Student: The target is a lysozyme inhibitor LprI family protein from Escherichia: MQLRAQEQAKYEAEKQIERQAQLQPQKADNLDQSRMAFANADSDLSTVWSKLTPAKKKDLLPSQRQWIKTKDAMCGKVSMQGTDAEVKKMVDCQTQMTLSRIAFLRNQ

The starting antibody Fv, numbered sequentially along its heavy (H:) and light (L:) chains, is: VH: EVQLVESGGGLVKPGGSLKLSCTASGFTLGDHHTSWVRQTPEKRLEWVAFISKREGFSYYPDTVKGRFTISRDNAENTLYLQMSSLKSEDTAIYYCARLNTSDKSYWGLGTTLTVSS VL: DIQMTQSPSSLSASLGGRVTITCKASQDVYKNLAWYQHKPGKGPRLLIHYASTLQPGIPSRFSGSGSGRDYSFSISNLEPEDVATYYCLQGFGSYSFGAGTKLELK

The predicted pose of the binder on its target:
């Protein structure tokens, strides 16, 4: 009973160490890359929005606000906490939706 | 008028350290993503550091990760690049820039780092 | 990191002529691609952003096109002031420059 519990704990600790050794450098690079892609897309969106005429902004503002709510519901909020993999999934989703919205706004 | 002025370049031996500065005027640094870019003697342009607006998330290519640190002083409106463990491959003209592929970008005139024995 | 393959590395062309430079990205960059002109002693000058949009004040003889991974840049009616090195820049994930194209006049 006690010996099996100690063996299981040792096994799980060894698997955790192995997982961390394999994942941390690659995972940090992948998340940081995704964060930079989102930072750039978000800045681009702000720029595209700022260059719309006042009339276009007024016309589009209700849909822009609804789009933000939809994006956060589908992807999770940018402030979300989690594992690097969970945060990366959210950030990539946010980026894809933001790129699609940029394309839409550039055609207005 | 937007301006970026780099300073702090010089001659350093391999393994040495140096801190570059970039003073901005005509805009608030913390409101924009900013970067350091270098031009090598072979005339290649290489991005070497990024810092995001407001919160200051930073990111680096693998070639400099762990050796270079970008930072921003909002009170002085100044961007920094702290470089350590310098190699001869780090010899370049270093520019601070507001890089953009969807709108205007702005660059300084550069400051030269030479890493030589 | 996203790799940018720029071709050719150098060009020699006559006044009034036309040249074309290409950049291929290792993955989709969603038109987050710019073209820069760089002359010695000056900071790089942005010519084109978002693949095809001319910067204010840039002559219409400069043009850009492309999407996905494949992008092109052209100069028509070449003038002496066009002697420079030209770079593409992708700004999607990280920043990556093409290796550059040195343009000279015959």
């Amino acid at each position: 009973m006690q010996l099996r519990a100690q063996e299981q704990a040792k096994y799980e600790a060894e698997k955790q160490i192995e997982r961390q050794a394999q994942l941390q450098p690659q995972k940090a690079d992948n998340l940081d890359q995704s964060r930079m892609a989102f930072a750039n897309a978000d800045s681009d969106l702000s720029t595209v929005w700022s260059k719309l005429t006042p009339a276009k902004k007024k016309d589009l503002l209700p849909s822009q606000r609804q789009w933000i709510k939809t994006k956060d519901a589908m992807c999770g909020k940018v402030s979300m906490q989690g594992t690097d993999a969970e945060v990366k999934k959210m950030v990539d989703c946010q980026t894809q939706m933001t790129l699609s919205r940029i394309a839409f706004l550039r055609n207005q | 008028e937007v301006q970026l002025v780099e300073s702090g370049g010089g001659l350093v031996k391999p393994g040495g350290s140096l801190k570059l500065s970039c003073t901005a005027s005509g805009f608030t640094l913390g409101d924009h993503h900013t970067s350091w870019v270098r031009q090598t003697p072979e005339k290649r342009l290489e991005w070497v550091a990024f810092i995001s607006k407001r919160e200051g998330f930073s990111y680096y290519p693998d070639t400099v990760k762990g050796r270079f640190t970008i930072s921003r002083d909002n009170a002085e409106n100044t961007l920094y690049l702290q470089m350590s463990s310098l190699k001869s491959e780090d010899t370049a003209i270093y520019y601070c820039a507001r890089l953009n592929t969807s709108d205007k970008s702005y660059w300084g005139l550069g400051t030269t780092l030479t890493v030589s024995s | 990191d996203i790799q940018m393959t720029q071709s050719p590395s150098s060009l020699s062309a006559s006044l009034g002529g036309r040249v074309t430079i290409t950049c291929k990205a290792s993955q989709d960059v969603y038109k987050n691609l710019a073209w820069y002109q760089h002359k010695p002693g000056k900071g790089p000058r942005l010519l084109i952003h978002y693949a095809s949009t001319l910067q204010p004040g840039i002559p219409s003889r400069f043009s850009g096109s492309g999407s996905g991974r494949d992008y092109s840049f052209s100069i028509s009616n070449l003038e002496p002031e066009d002697v420079a090195t030209y770079y593409c820049l992708q700004g999607f994930g990280s920043y990556s420059f093409g290796a550059g194209t040195k343009l000279e006049l015959k």

Tutor: All structures and binding outcomes here are computational predictions, with no measurements behind them.

Student: What does L:Tyr95→Thr do in CDR-L3?

Tutor: The modelled interface deteriorates. The tyrosine rests against target Met36 and hydrogen-bonds to target Asn40. Threonine is probably too short to do the same, although this design yields no reliable pose.

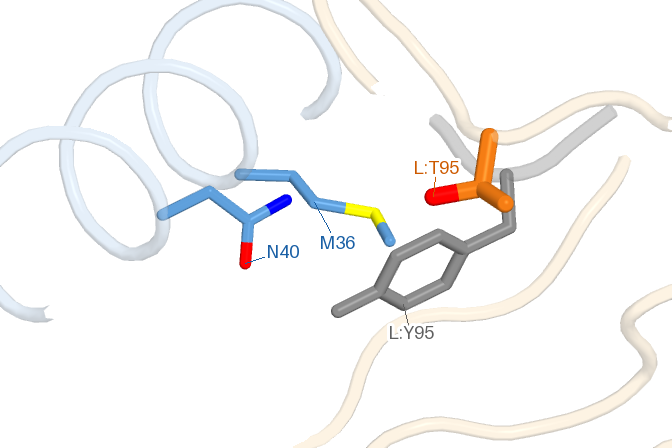
L:Tyr95→Thr is overlaid on the parent pose, with the old side chain gray, the new one orange, and target Met36 and Asn40 blue. Each close-up shows one of several predicted models, with close polar atoms joined by dashes; the text goes by what most predictions agree on, which may be fewer bonds.

Student: And L:Tyr30→Gln/L:Tyr95→Phe, in CDR-L1 and CDR-L3?

Tutor: It deteriorates again. L:Gln30 only grazes target Leu99, where the tyrosine packs well. L:Phe95 still meets target Met36 but lacks the hydroxyl for bonding to Asn40, and L:Phe92 loses target Thr95 and Leu99. Either substitution could be responsible.

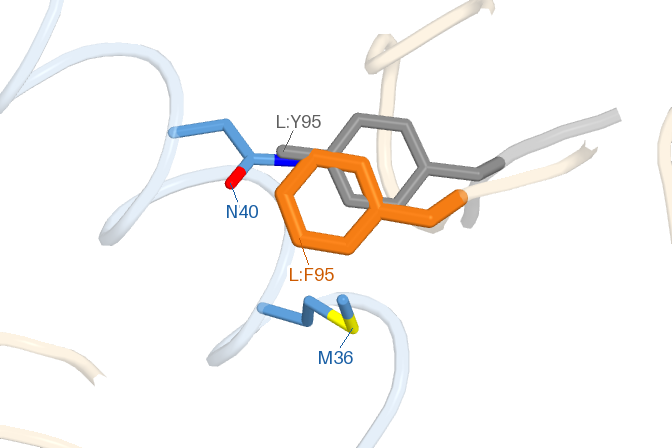
L:Tyr95→Phe is shown with target Met36 and Asn40.

Student: What about H:Ser102→Gly in CDR-H3?

Tutor: The modelled interface deteriorates, and the binder's placement becomes uncertain. Serine hydrogen-bonds to target Asp44 and, through its backbone, to target Arg106. Glycine removes the hydroxyl and may also loosen the loop.

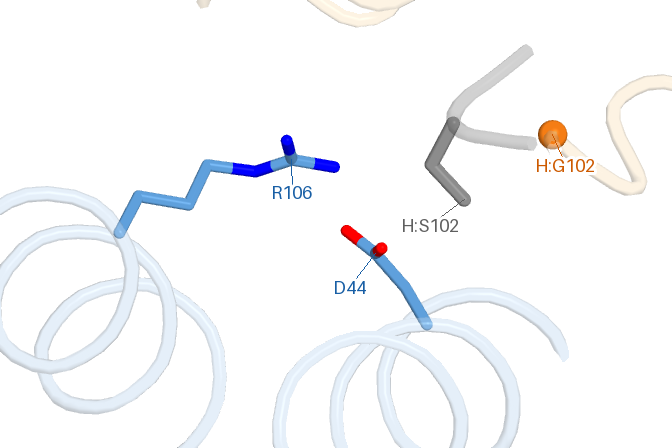
H:Ser102→Gly is overlaid on the parent pose near target Asp44 and Arg106.

Student: How does H:Phe50→Asp fare in CDR-H2?

Tutor: There is a large deterioration, with no dependable pose. The phenylalanine joins H:Trp47, H:Tyr59 and L:Tyr95 around target Met36. Burying a carboxylate in that aromatic cluster is probably costly, since it must shed its water.

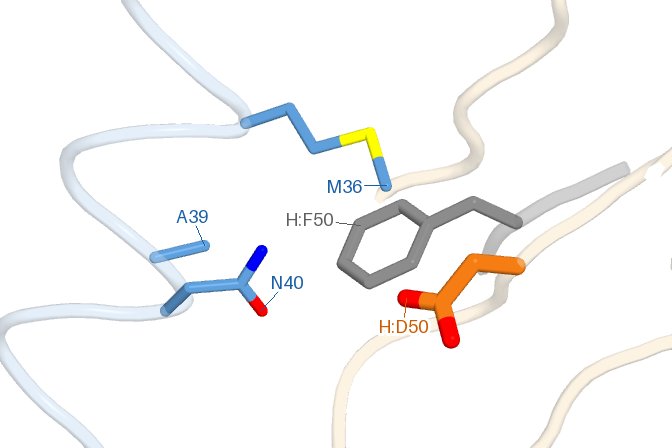
H:Phe50→Asp is overlaid on the parent pose beside target Met36, Ala39 and Asn40.

Student: What happens with L:Tyr30→Met?

Tutor: The modelled interface deteriorates. Like glutamine, methionine hardly reaches target Leu99. L:Phe92 also loses target Thr95, and H:Ser102 its backbone bond to target Arg106. A flexible chain, even a hydrophobic one, seems a poor replacement for the ring.

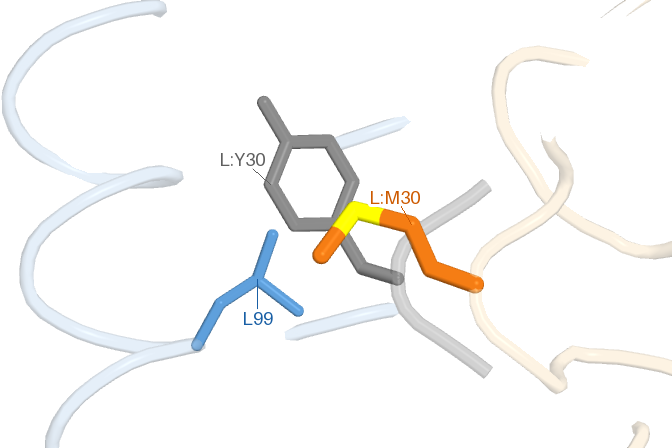
L:Tyr30→Met is shown with target Leu99.

Student: And H:Ser102→Trp/L:Asn32→Arg, in CDR-H3 and CDR-L1?

Tutor: The modelled interface improves, and this becomes the parent sequence. Tryptophan trades serine's hydrogen bonds for broad packing across target Asp44, Thr47, Val48, Ile102 and Arg106. Where the asparagine only brushes target Asp44 and Leu99, the longer, positive arginine forms a salt bridge with the first and lies against the second. L:Thr53 also gains a hydrogen bond to target Arg106. Both substitutions look useful, but their contributions cannot be separated.

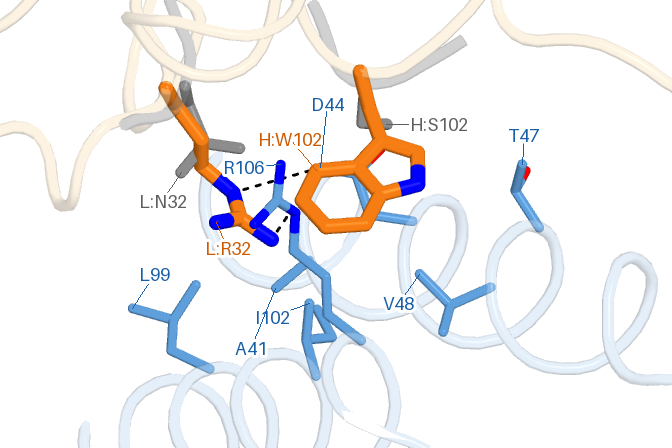
H:Ser102→Trp/L:Asn32→Arg is shown among target Asp44, Thr47, Val48, Leu99, Ile102 and Arg106.

Student: From that parent, what does H:Tyr59→Phe do in CDR-H2?

Tutor: The modelled interface is essentially unchanged, so the parent sequence stays. The ring keeps target Asp32 and Met36 but loses Gln33, while H:Phe57 leaves target Arg35 and Met36. This hydroxyl appears dispensable.

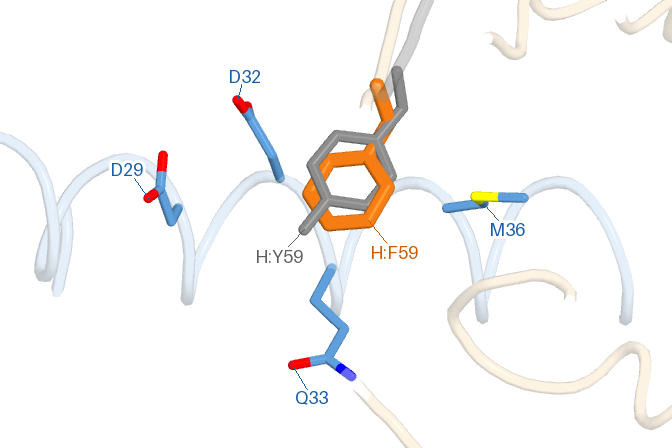
H:Tyr59→Phe is shown near target Asp29, Asp32, Gln33 and Met36.

Student: What about L:Tyr30→Gly?

Tutor: The modelled interface deteriorates sharply, and no trustworthy pose emerges. In this parent, the tyrosine hydrogen-bonds to target Gln96 and covers both Gln96 and Leu99. Glycine has no side chain to do either job.

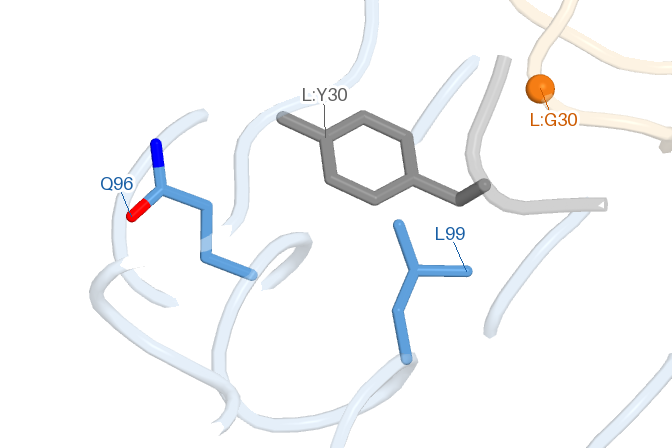
L:Tyr30→Gly is shown with target Gln96 and Leu99.

Student: And L:Tyr95→Arg?

Tutor: That also brings a large deterioration and leaves the pose unresolved. Arginine can donate hydrogen bonds, but presumably cannot mimic a neutral ring that sits on target Met36 while holding a hydroxyl toward Asn40.

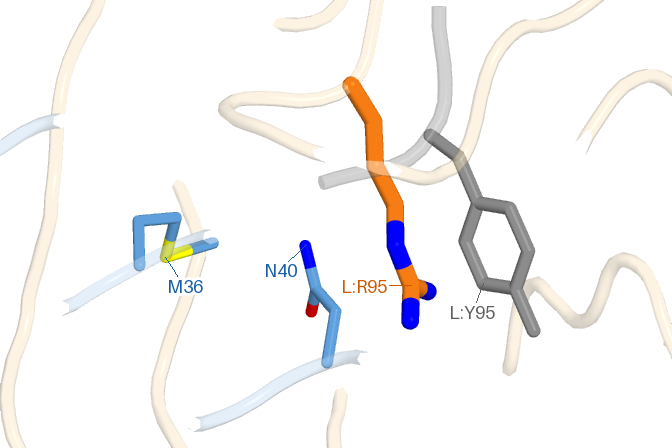
L:Tyr95→Arg is shown beside target Met36 and Asn40.

Student: What comes of H:Phe50→Ile?

Tutor: The modelled interface deteriorates. Isoleucine still touches target Met36, but H:Trp47 and L:Tyr95 no longer do, and L:Tyr95 loses its bond to target Asn40. Hydrophobicity alone seems insufficient: the phenylalanine's shape may keep its neighbours in position.

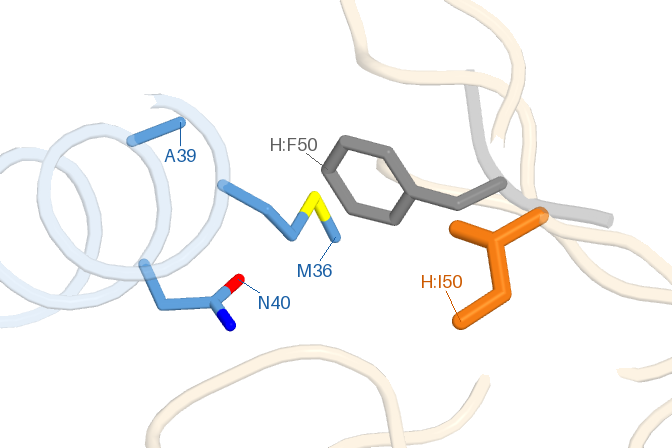
H:Phe50→Ile is shown with target Met36, Ala39 and Asn40.

Student: How about H:Tyr59→Phe/L:Tyr50→Phe, which brings in CDR-L2?

Tutor: The modelled interface holds about level, and neither substitution is kept. H:Phe59 contacts target Asp32, Arg35 and Met36, and L:Phe50 lies on target Arg106 as the tyrosine does. Gains elsewhere, including a salt bridge from H:Lys65 to target Asp32, may offset packing lost by H:Phe57 and L:Arg32.

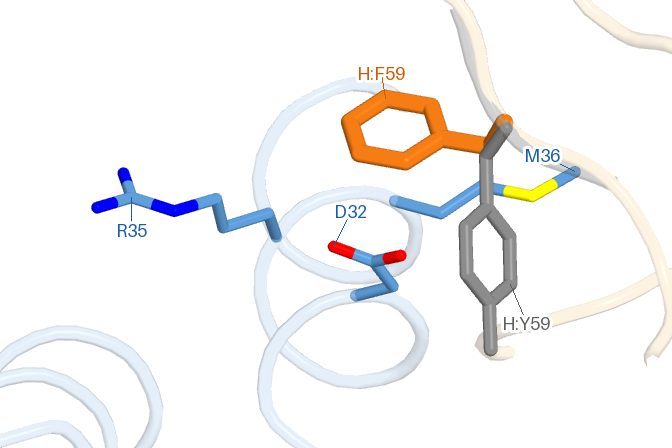
H:Tyr59→Phe is shown near target Asp32, Arg35 and Met36, with the parent overlaid on the new pose.

Student: What does H:Thr101→Ser do in CDR-H3?

Tutor: It improves the modelled interface and is carried into the parent sequence. Neither residue makes a consistent contact with the target, so the contacts do not explain the gain.

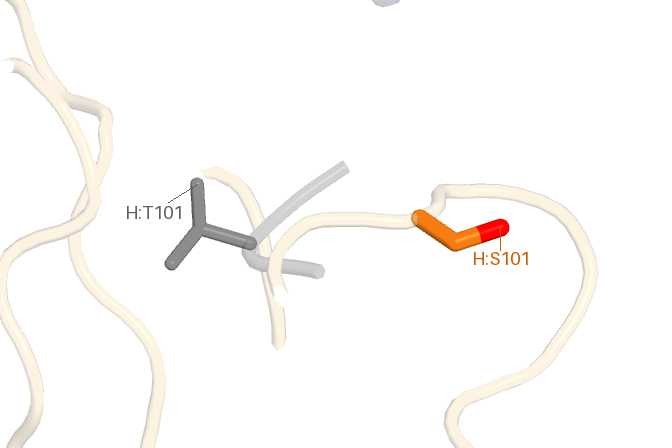
H:Thr101→Ser is shown with the parent overlaid on the new pose and no target residue close enough to draw.

Student: And L:Gly93→Ala in CDR-L3?

Tutor: There is no appreciable change, and glycine stays. It skims target Met36, Ala37 and Asn40, whereas alanine meets target Gln33. The added methyl seems tolerated without being useful.

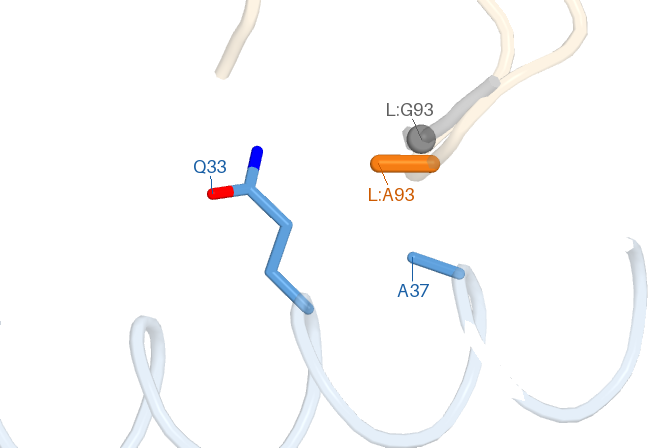
L:Gly93→Ala is shown with target Gln33 and Ala37.

Student: What about L:Tyr95→Phe by itself?

Tutor: The modelled interface deteriorates greatly. The ring packs against target Met36 and Asn40, but its hydrogen bond to Asn40 is gone, and a new one from the L:Gly93 backbone apparently cannot compensate. Since only the hydroxyl is removed, that group seems to matter far more here than at H:Tyr59.

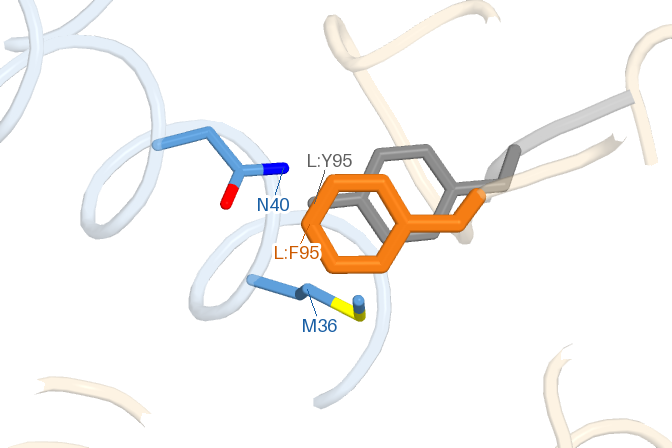
L:Tyr95→Phe is shown next to target Met36 and Asn40.

Student: How does H:His33→Asn/L:Arg32→Gln fare, in CDR-H1 and CDR-L1?

Tutor: The modelled interface stays much the same, and the parent sequence is retained. H:Asn33 preserves histidine's hydrogen bond to the target Ala39 backbone and adds one to Asn40. L:Gln32 rests on target Leu99 but gives up arginine's salt bridge to Asp44 and its bond to the Asn40 backbone. Either the changes cancel, or that salt bridge contributes less than it seems to.

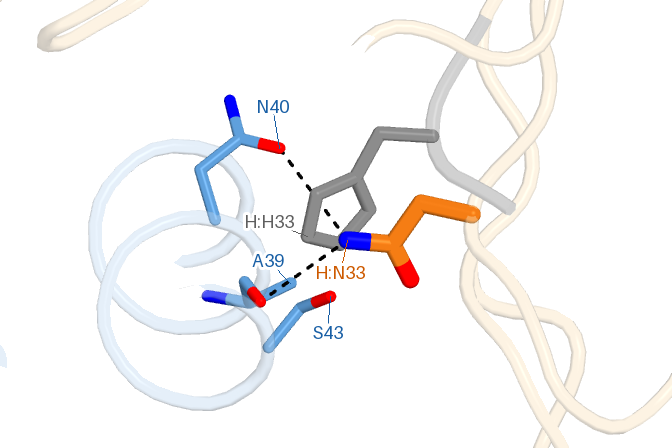
H:His33→Asn is shown with target Ala39, Asn40 and Ser43.

Student: And H:Trp102→Ser/L:Tyr30→Gly?

Tutor: The deterioration is large. In this parent, tryptophan hydrogen-bonds to target Asp44 and covers Val48 and Arg106, while serine offers just a backbone bond to target Thr47. L:Gly30 loses target Gln96 and Leu99, merely brushing Pro25. That glycine is very damaging alone in an earlier parent, so the tryptophan's share remains unclear.

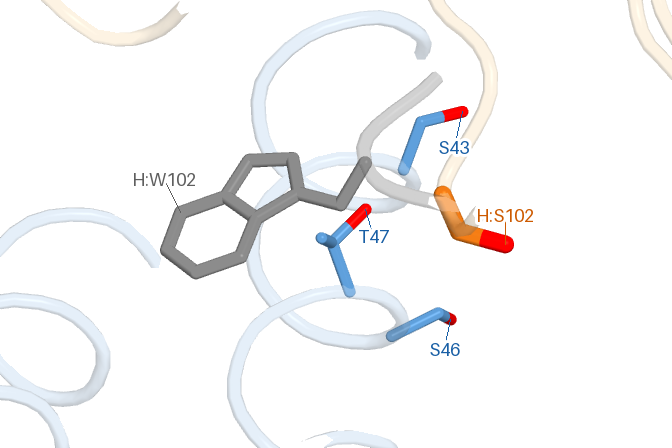
H:Trp102→Ser is shown near target Ser43, Ser46 and Thr47, with the parent overlaid on the new pose.

Student: What does L:Ser94→Tyr do in CDR-L3?

Tutor: The modelled interface improves greatly, giving a new parent sequence. Serine scarcely reaches target Met36, whereas tyrosine spreads over Asp32, Gln33 and Met36. H:Lys65 gains a salt bridge to target Asp32, and H:Tyr59 picks up target Arg35, although H:Phe57 loses its contacts with that helix. The larger ring probably fills space that serine leaves open.

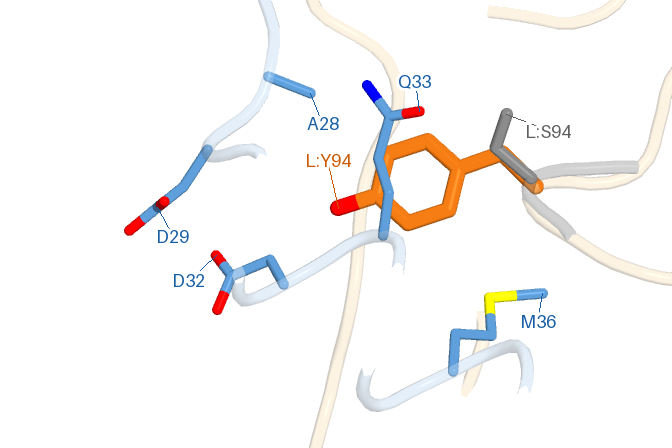
L:Ser94→Tyr is shown with target Ala28, Asp29, Asp32, Gln33 and Met36.

Student: Which design is best overall?

Tutor: It is H:Thr101→Ser/H:Ser102→Trp/L:Asn32→Arg/L:Ser94→Tyr, whose interface is confidently predicted and greatly improved over the start: VH: EVQLVESGGGLVKPGGSLKLSCTASGFTLGDHHTSWVRQTPEKRLEWVAFISKREGFSYYPDTVKGRFTISRDNAENTLYLQMSSLKSEDTAIYYCARLNSWDKSYWGLGTTLTVSS VL: DIQMTQSPSSLSASLGGRVTITCKASQDVYKRLAWYQHKPGKGPRLLIHYASTLQPGIPSRFSGSGSGRDYSFSISNLEPEDVATYYCLQGFGYYSFGAGTKLELK

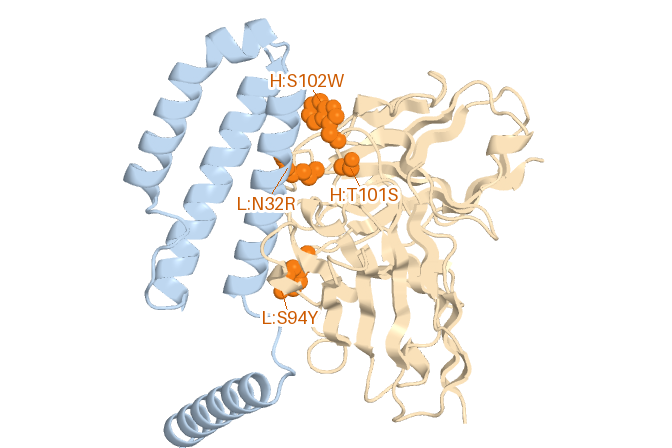
The final complex shows the target in pale blue and the binder in pale orange, with side chains that differ from the start as orange spheres.

Student: So what does this target want from a binder?

Tutor: The predictions favor aromatic rings around target Met36: phenylalanine at H:50, tyrosine at L:94 and tyrosine at L:95, whose hydroxyl reaches target Asn40. At H:59, tyrosine and phenylalanine serve about equally. They also favor tyrosine at L:30 against target Gln96 and Leu99.

Near target Asp44, Val48 and Arg106, they favor tryptophan at H:102 together with arginine at L:32, though glutamine there is tolerated alongside H:Asn33. Serine is preferred to threonine at H:101, for no visible reason.

They disfavor charged residues at H:50 or L:95, replacing the rings at H:50, L:30 or L:95 with smaller or more flexible side chains, and removing the L:Tyr95 hydroxyl.